# Minibinder design against PncC

The target is the bacterial nicotinamide-nucleotide amidohydrolase PncC.

Target sequence: MSLPFSVLEAAKARGMMIATAESCTGGMVAAALTDIPGSSAVVDRGMVTYTNAAKVEMLGVAQSTLDTHGAVSEQIAAEMATGALHQSHAQLAVAITGIAGPGGSEHKPEGRVCFGLAGPDGVTTQTVEFGAVGRANVRASARDHALGLLLGALTGI

Starting binder: SREERERRRRYGRRYAERGLEYQGYELVYEDEDRLRFVNEDMEAEISFDEDGRLRMRMRKRRR

The two are predicted to dock like this:
């Protein structure tokens, strides 16, 4: 079974709706989920906040957090995930903010991606260093990692 | 607190591990501070910071 299909089935089994908050992945997570027929049963919405202003306006990310930590940070990933949860009818939200390349940004290396996962038990974050493997590869790997986080949350106790 | 840190480590590990397993990774090393997962092409090394937050480094396996 594909990873997106597994996520949707797990969400159906739990009676949970999903939202996404994407930056560097550009909507690829939402696209992967909605490529599966019947996904509207558990996918509420995807928010693509490619600019810092969009993160503030769409997700309620604090400008001070952006100023202090930069967009590619666990602090921003947490706020993005929490915002996606609050701005939707979802019970589980995943956020992705990172540096796909080419080159680094904010004194941070290419391939660093921060993830947020917000649900009934609160919010968690992770940072993954995918490395300088090319823009397309970073984005695809980040998409798959986000789907894995959703699945892990949905298939836990 | 210590309890929050331990809970965060447990949840972070579970979420990441499940996704890696679905992507064909298997655990090949584990100690108190680190885990290493591999598939045919890639290695994922997991560690935790002082607050219990998960950090992961991905790299291509040699040959």
């Amino acid at each position: 079974m594909s990873l997106p299909f597994s996520v949707l089935e797990a969400a159906k089994a739990r009676g949970m709706m999903i939202a996404t908050a994407e930056s560097c992945t550009g909507g690829m997570v939402a696209a992967a989920l909605t490529d599966i027929p019947g996904s509207s049963a558990v996918v509420d919405r995807g928010m693509v906040t490619y600019t810092n202003a969009a993160k503030v306006e769409m997700l309620g990310v604090a400008q001070s957090t952006l100023d202090t930590h930069g967009a590619v940070s666990e602090q921003i990933a947490a706020e993005m995930a929490t915002g996606a949860l609050h701005q939707s009818h979802a019970q589980l939200a995943v956020a992705i903010t990172g540096i796909a390349g080419p080159g680094g940004s904010e004194h941070k290396p290419e391939g660093r991606v921060c993830f947020g996962l917000a649900g009934p038990d609160g919010v968690t974050t992770q940072t993954v260093e995918f490395g300088a493997v090319g823009r397309a590869n970073v984005r695809a790997s980040a998409r798959d990692h986000a789907l894995g986080l959703l699945l892990g949350a949905l298939t836990g106790i | 607190s210590r309890e929050e840190r331990e809970r965060r480590r447990r949840y972070g590990r579970r979420y990441a591990e499940r996704g890696l397993e679905y992507q064909g990774y298997e655990l090949v090393y584990e100690d108190e501070d680190r885990l290493r997962f591999v598939n045919e092409d890639m290695e994922a090394e997991i560690s935790f910071d002082e607050d219990g937050r998960l950090r992961m480094r991905m790299r291509k396996r040699r040959r």

All structures and outcomes here are computed predictions of the interface, and none has been tested experimentally.

## Variant 1: R7Q/M58L

R7Q/M58L is predicted to be severely damaging relative to the template, meaning the best design so far, here the starting binder. In the template, R7 on helix 1 grazes target D121, while M58 on strand 4 packs against target F130 and hydrogen-bonds to target E129, backbone to backbone. The variant has no reliable pose. Branched leucine may fit F130 less well, but either replacement could be responsible.

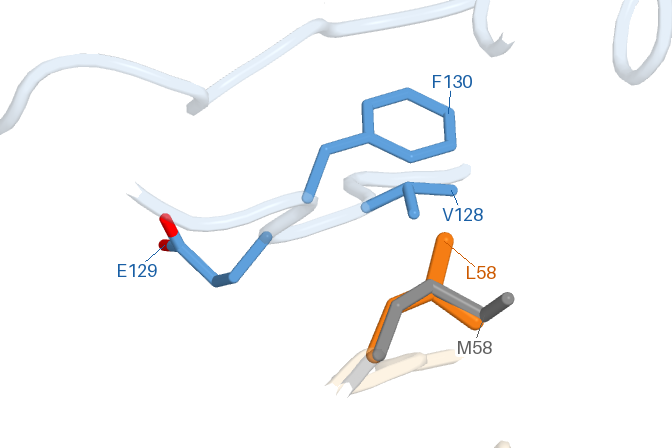
M58L overlaid on the template's pose beside target V128, E129 and F130, with the old side chain gray, the new one orange and target residues blue. Throughout, dashed lines are the polar contacts of just the one model drawn; the text follows the consensus of the predictions, so the two can differ.

## Variant 2: G19S/R55E

Heavy damage is predicted for G19S/R55E. Binder G19 lies lightly against target G148, possibly leaving little room for a side chain. Binder R55 packs against target T127 and forms a salt bridge with target E129, despite the nearby positive charge of target R112. Glutamate could turn that attraction into repulsion, though without a dependable pose the cause stays open.

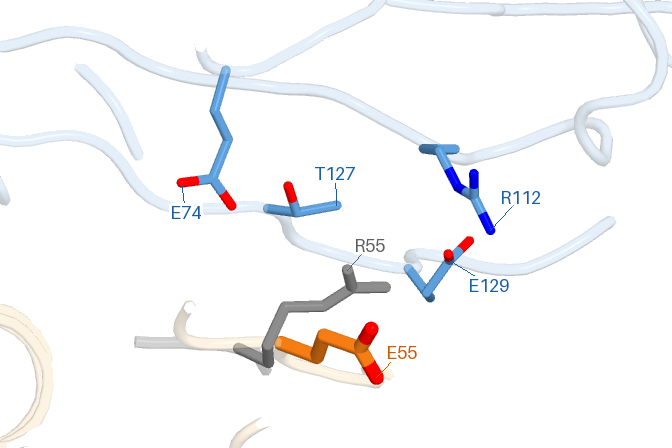
R55E with target E74, R112, T127 and E129.

## Variant 3: A16P/M58Q

A16P/M58Q is expected to be very damaging, leaving the binder's placement uncertain. A16 sits within helix 1, just reaching target Q126 and L149, and proline tends to disrupt helices. Glutamine at binder position 58 also offers target F130 a polar amide in place of a hydrophobic partner. Both are plausible costs.

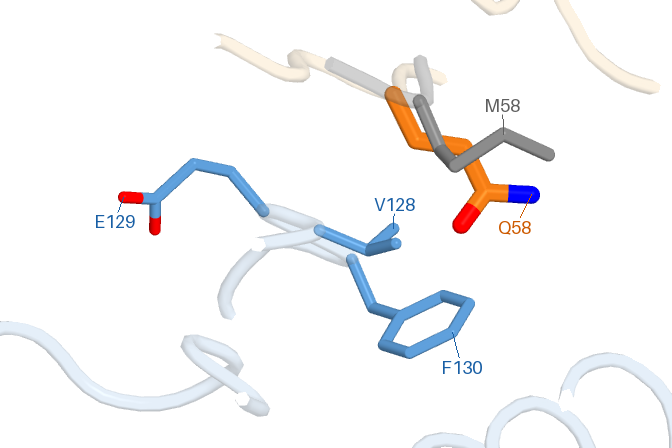
M58Q overlaid on the template's pose near target V128, E129 and F130.

## Variant 4: R7P/A16Q

The prediction for R7P/A16Q is severe damage, with no credible docking. Binder R7 and A16 make only glancing contacts, so lost packing explains little. Proline may distort helix 1, or glutamine may crowd the space beside target Q126 and L149.

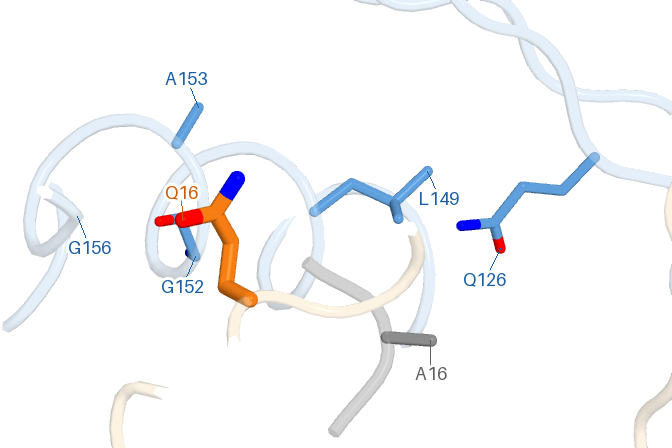
A16Q overlaid on the template's pose near target Q126, L149, G152, A153 and G156.

## Variant 5: R7K/G12R

R7K/G12R is predicted to be highly damaging. Lysine preserves the binder's positive charge near target D121, whereas arginine adds a long side chain where binder G12 skims target Q126. Crowding at position 12 seems the likelier reason that no clear pose emerges, although it is not tested alone.

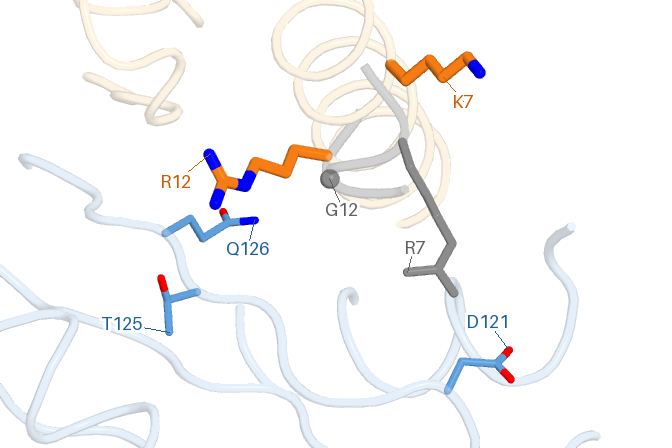
G12R and R7K with target D121, T125 and Q126.

## Variant 6: Y15E/R18W/R57N

Together, Y15E/R18W/R57N are predicted to do major damage, and the complex becomes uncertain. In the template, Y15 rests on target L117, G152 and A153, R18 on target G152, and R57 on target E129. Putting a carboxylate on the nonpolar patch under Y15 is probably costly. Tryptophan's bulk and the loss of arginine beside acidic E129 may contribute.

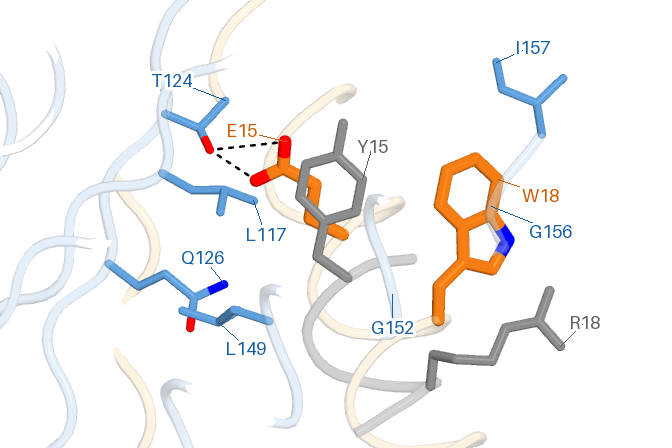
Y15E and R18W with target L117, T124, Q126, L149, G152, G156 and I157.

## Variant 7: M56I

M56I alone is predicted to be strongly damaging. Binder M56 pairs its backbone with target T127 and E129, and its side chain packs against target V128 and H145. The variant cannot be placed reliably. Isoleucine is hydrophobic too, but shorter, so it may leave H145 without a partner in this template.

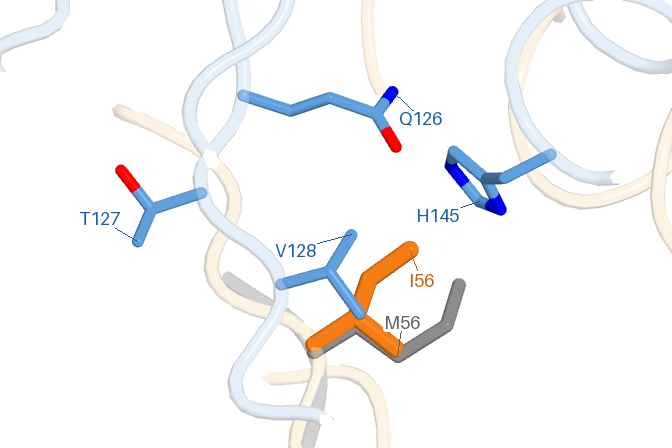
M56I with target Q126, T127, V128 and H145.

## Variant 8: G12S/R14Y/R18K

G12S/R14Y/R18K is predicted to be damaging, though the binder still docks. S12 brushes target Q126 as glycine did, and K18 retains the packing on target G152. Y14 keeps the contact with target G156 and adds packing and a hydrogen bond to the backbone of target T155. These contacts do not explain the decline.

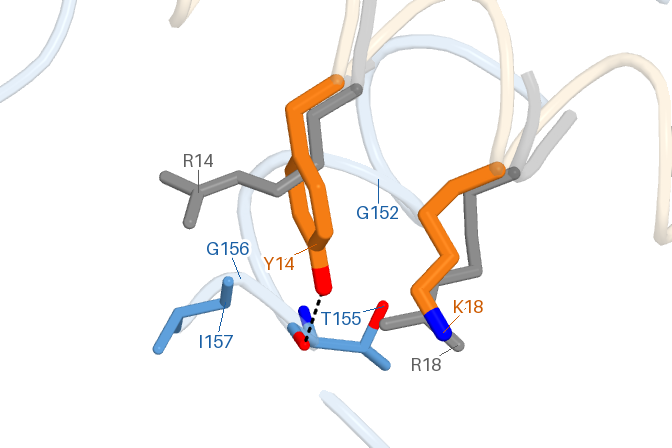
R14Y and R18K with target G152, T155, G156 and I157.

## Variant 9: Q23M

Q23M is predicted to be advantageous and becomes the template. On helix 1, Q23 only skirts target D144, whereas M23 packs against it. A flexible, nonpolar side chain probably fills the space along this target helix better than an amide does.

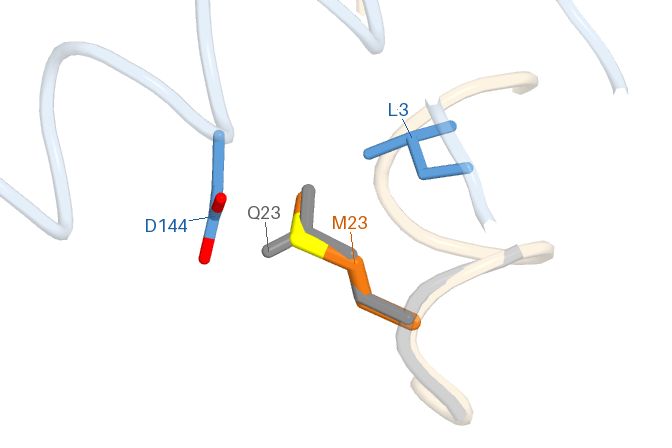
Q23M with target L3 and D144.

## Variant 10: R14Y/R55M

R14Y/R55M is expected to be severely damaging, with no trustworthy pose. In the current template, R14 packs against target G156, while R55 forms a salt bridge with target E74 and both packs against and hydrogen-bonds to target T127. Methionine cannot replace those polar interactions. R14Y still allowed docking in variant 8, which points tentatively to position 55.

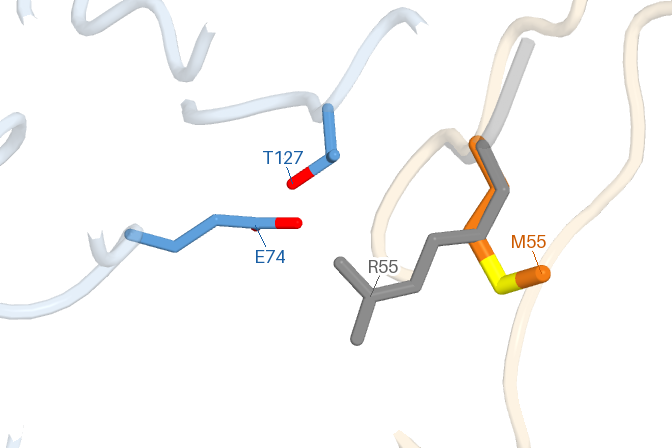
R55M overlaid on the template's pose beside target E74 and T127.

## Variant 11: A16I/R57K

A large, damaging effect is predicted for A16I/R57K, whose docking is unresolved. Lysine keeps the charge of binder R57, which packs against target E129. Isoleucine adds branched bulk at binder position 16, facing target Q126 and L149. As with A16Q, a shortage of room is a possible but unconfirmed cause.

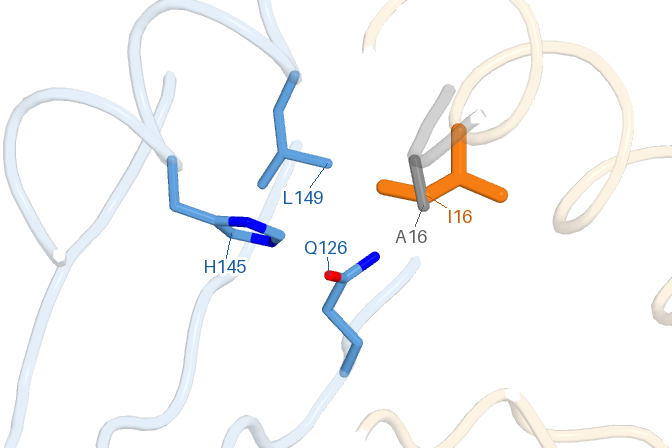
A16I with target Q126, H145 and L149.

## Variant 12: Y15E/M58E

Y15E/M58E is predicted to be very damaging. Binder Y15 covers target L117, G152 and A153, and binder M58 lies against target F130. Both replacements bring a negative charge to a nonpolar surface, where shedding water is costly. This may explain why the variant finds no convincing pose.

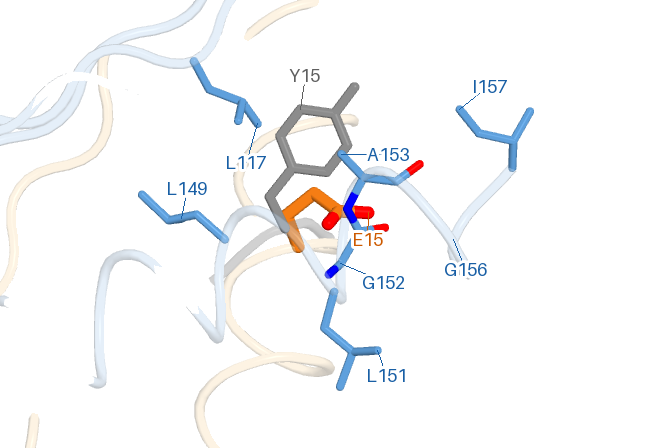
Y15E overlaid on the template's pose near target L117, L149, L151, G152, A153, G156 and I157.

## Variant 13: R53Y/R55K

The prediction for R53Y/R55K is advantageous, and both replacements enter the template. On strand 4, R53 only grazes target E74 and T125, whereas Y53 packs against T125. K55 preserves the salt bridge with E74 but gives up arginine's contacts with target T127. Added ring packing with the charge pair intact may account for the gain, though the two effects are not separated.

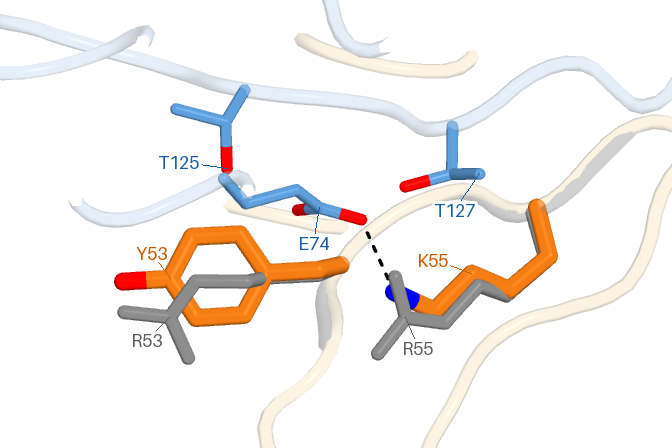
R55K and R53Y with target E74, T125 and T127.

## Variant 14: Y11L/Y22A/M56I

Y11L/Y22A/M56I is predicted to be advantageous, and all three are carried forward. L11 packs against target T124, where Y11 lay against target D121. A22 keeps target L151 but loses tyrosine's packing and hydrogen bonds at the target's N-terminus, across M1, S2, L3 and S6. I56 retains the backbone pairing and the contact with target V128, but not H145.

Other contacts shift too. Binder M23 moves from target L3 and D144 to H145 and G148, binder R18 gains target G156, and binder Y15 leaves target G152. Helix 1 may have resettled so that M23 covers H145, which could explain why M56I is tolerated here despite its predicted damage in variant 7.

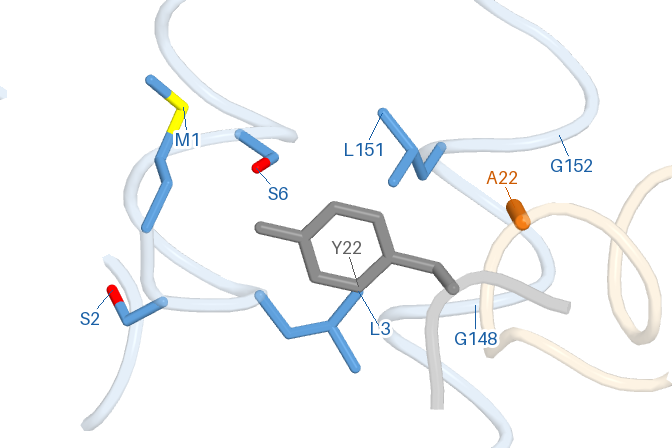
Y22A with target M1, S2, L3, S6, G148, L151 and G152.

## Variant 15: L20I

Although conservative, L20I is predicted to be highly damaging. Either side chain at this helix 1 position makes only marginal contact with target H145, so the contacts offer no explanation. Isoleucine branches closer to the backbone and might disturb the helix or the binder's own packing.

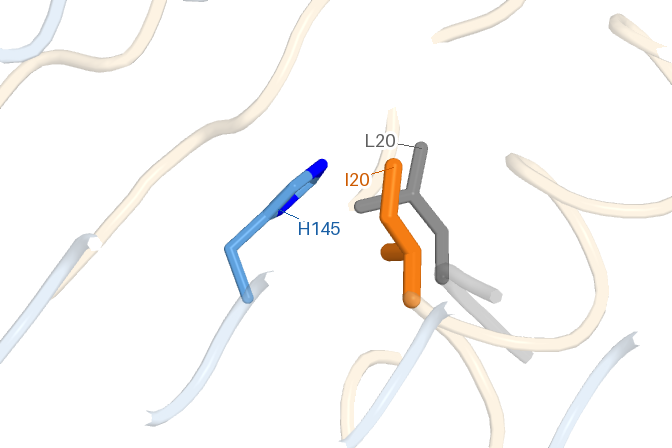
L20I with target H145.

## Variant 16: E17K/R62E

E17K/R62E is expected to be advantageous and joins the template. Neither binder position, 17 on helix 1 or 62 in the tail, contacts the target consistently before or after, and the net charge is unchanged. Binder M23 regains its packing against target D144. Any benefit is presumably indirect, perhaps from redistributing the binder's surface charge.

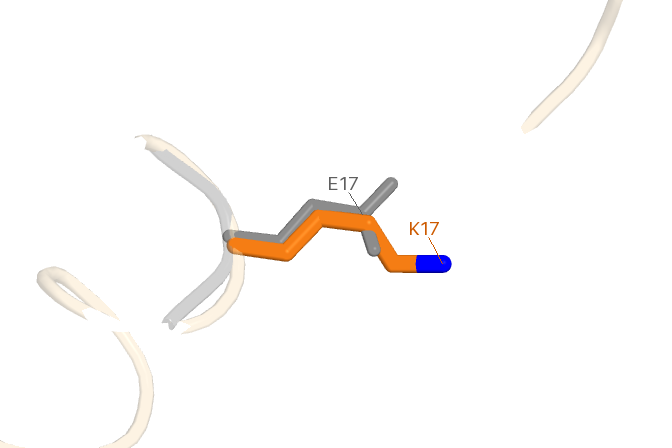
E17K, with no target residue close enough to be drawn.

## Variant 17: L11K/G19S/A22Y

Severe damage is predicted for L11K/G19S/A22Y, which has no reliable placement. The variant puts a charge where L11 packs against target T124 and restores a large ring where A22 meets target L151. It also adds a side chain at G19, which lies close to target G148, L149 and G152. G19S appeared in variant 2 as well, hinting at a tight fit between helices, but it is never isolated.

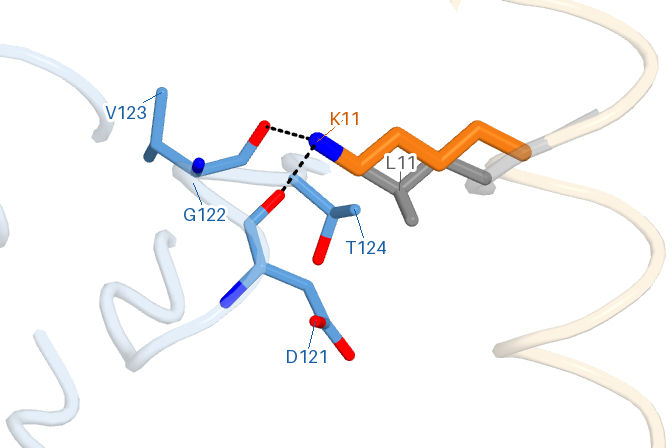
L11K with target D121, G122, V123 and T124.

## Variant 18: R18M/I56P

R18M/I56P is predicted to be strongly damaging, and its pose is undetermined. Methionine removes the charge from binder R18, which lies across target G152 and G156. Binder I56 packs against target V128 and hydrogen-bonds to the backbone of target T127 and E129. Proline lacks the amide hydrogen this pairing needs, making it the likelier cause.

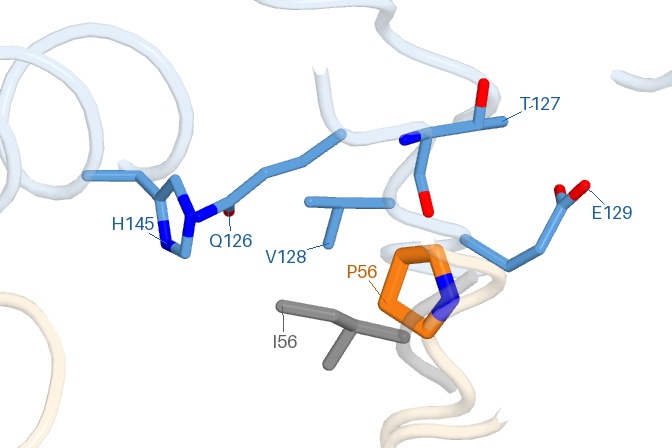
I56P overlaid on the template's pose beside target Q126, T127, V128, E129 and H145.

## Variant 19: A22Q/K55L

A22Q/K55L is predicted to be damaging, and the template stands. Q22 keeps the packing against target L151 and adds a hydrogen bond to target T155. L55 packs against target T127 but forfeits the salt bridge with target E74, while binder D49 is no longer close to that like charge. The lost salt bridge may outweigh these gains, consistent with the other variants that remove the positive charge at 55.

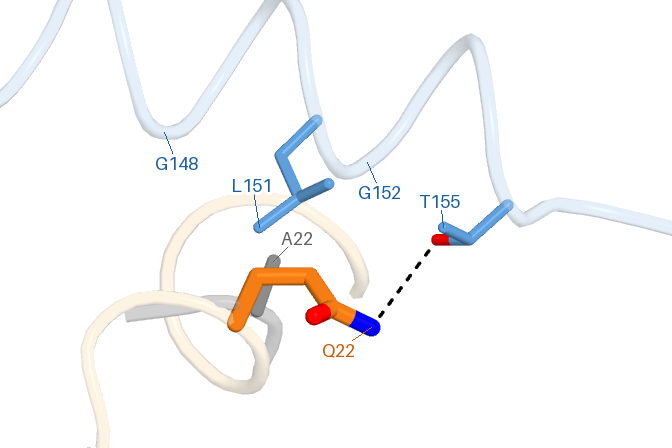
A22Q with target G148, L151, G152 and T155.

## What this target wants from a binder

The best design is variant 16, carrying Y11L/E17K/Y22A/Q23M/R53Y/R55K/M56I/R62E. It is predicted to be far better than the starting binder, with a confidently modelled interface.

Final binder: SREERERRRRLGRRYAKRGLEAMGYELVYEDEDRLRFVNEDMEAEISFDEDGYLKIRMRKRER

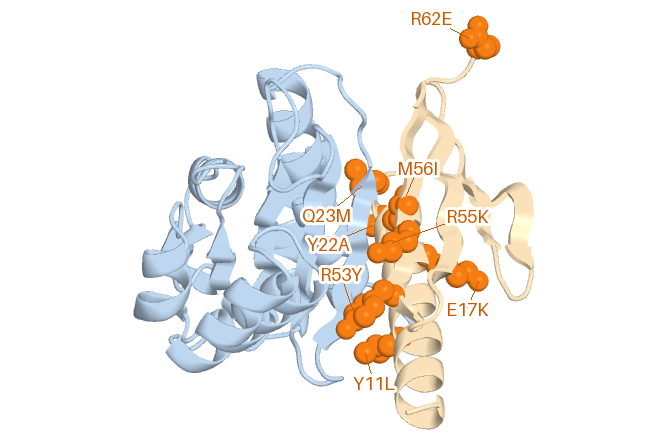
The final complex, with the target pale blue, the binder pale orange and side chains that differ from the start shown as orange spheres.

The predictions favor a binder strand that pairs with the target's T127–E129 backbone through positions 54, 56 and 58. Its side chains there are hydrophobic: L54 on target Q126, I56 on target V128 and M58 on target F130. Methionine is the safest choice at 58, while isoleucine at 56 appears to depend on its surroundings. Position 55 favors a positive charge for target E74, and neighboring Y53 now packs against E74 and hydrogen-bonds to target Q75. Binder D49 remains near E74, a possible repulsion.

On helix 1, the predictions favor largely nonpolar packing. Y15 covers target L117, T124 and A153 and hydrogen-bonds to target D121, while M23 spans target D144, H145 and G148. L11 meets target T124, the long R18 side chain lies over target G152 and G156, and a small A22 suffices against target L151. Small residues seem preferable at binder positions 12, 16 and 19, as does leucine over isoleucine at 20.

The predictions argue against proline in the helix or pairing strand, acidic residues at 15 or 58, and loss of the positive charge at 55. Most of this evidence comes from combined replacements, so individual preferences remain inferences. Extra contacts alone are a poor guide, since the variants that add a hydrogen bond to target T155 are predicted to be worse than their templates.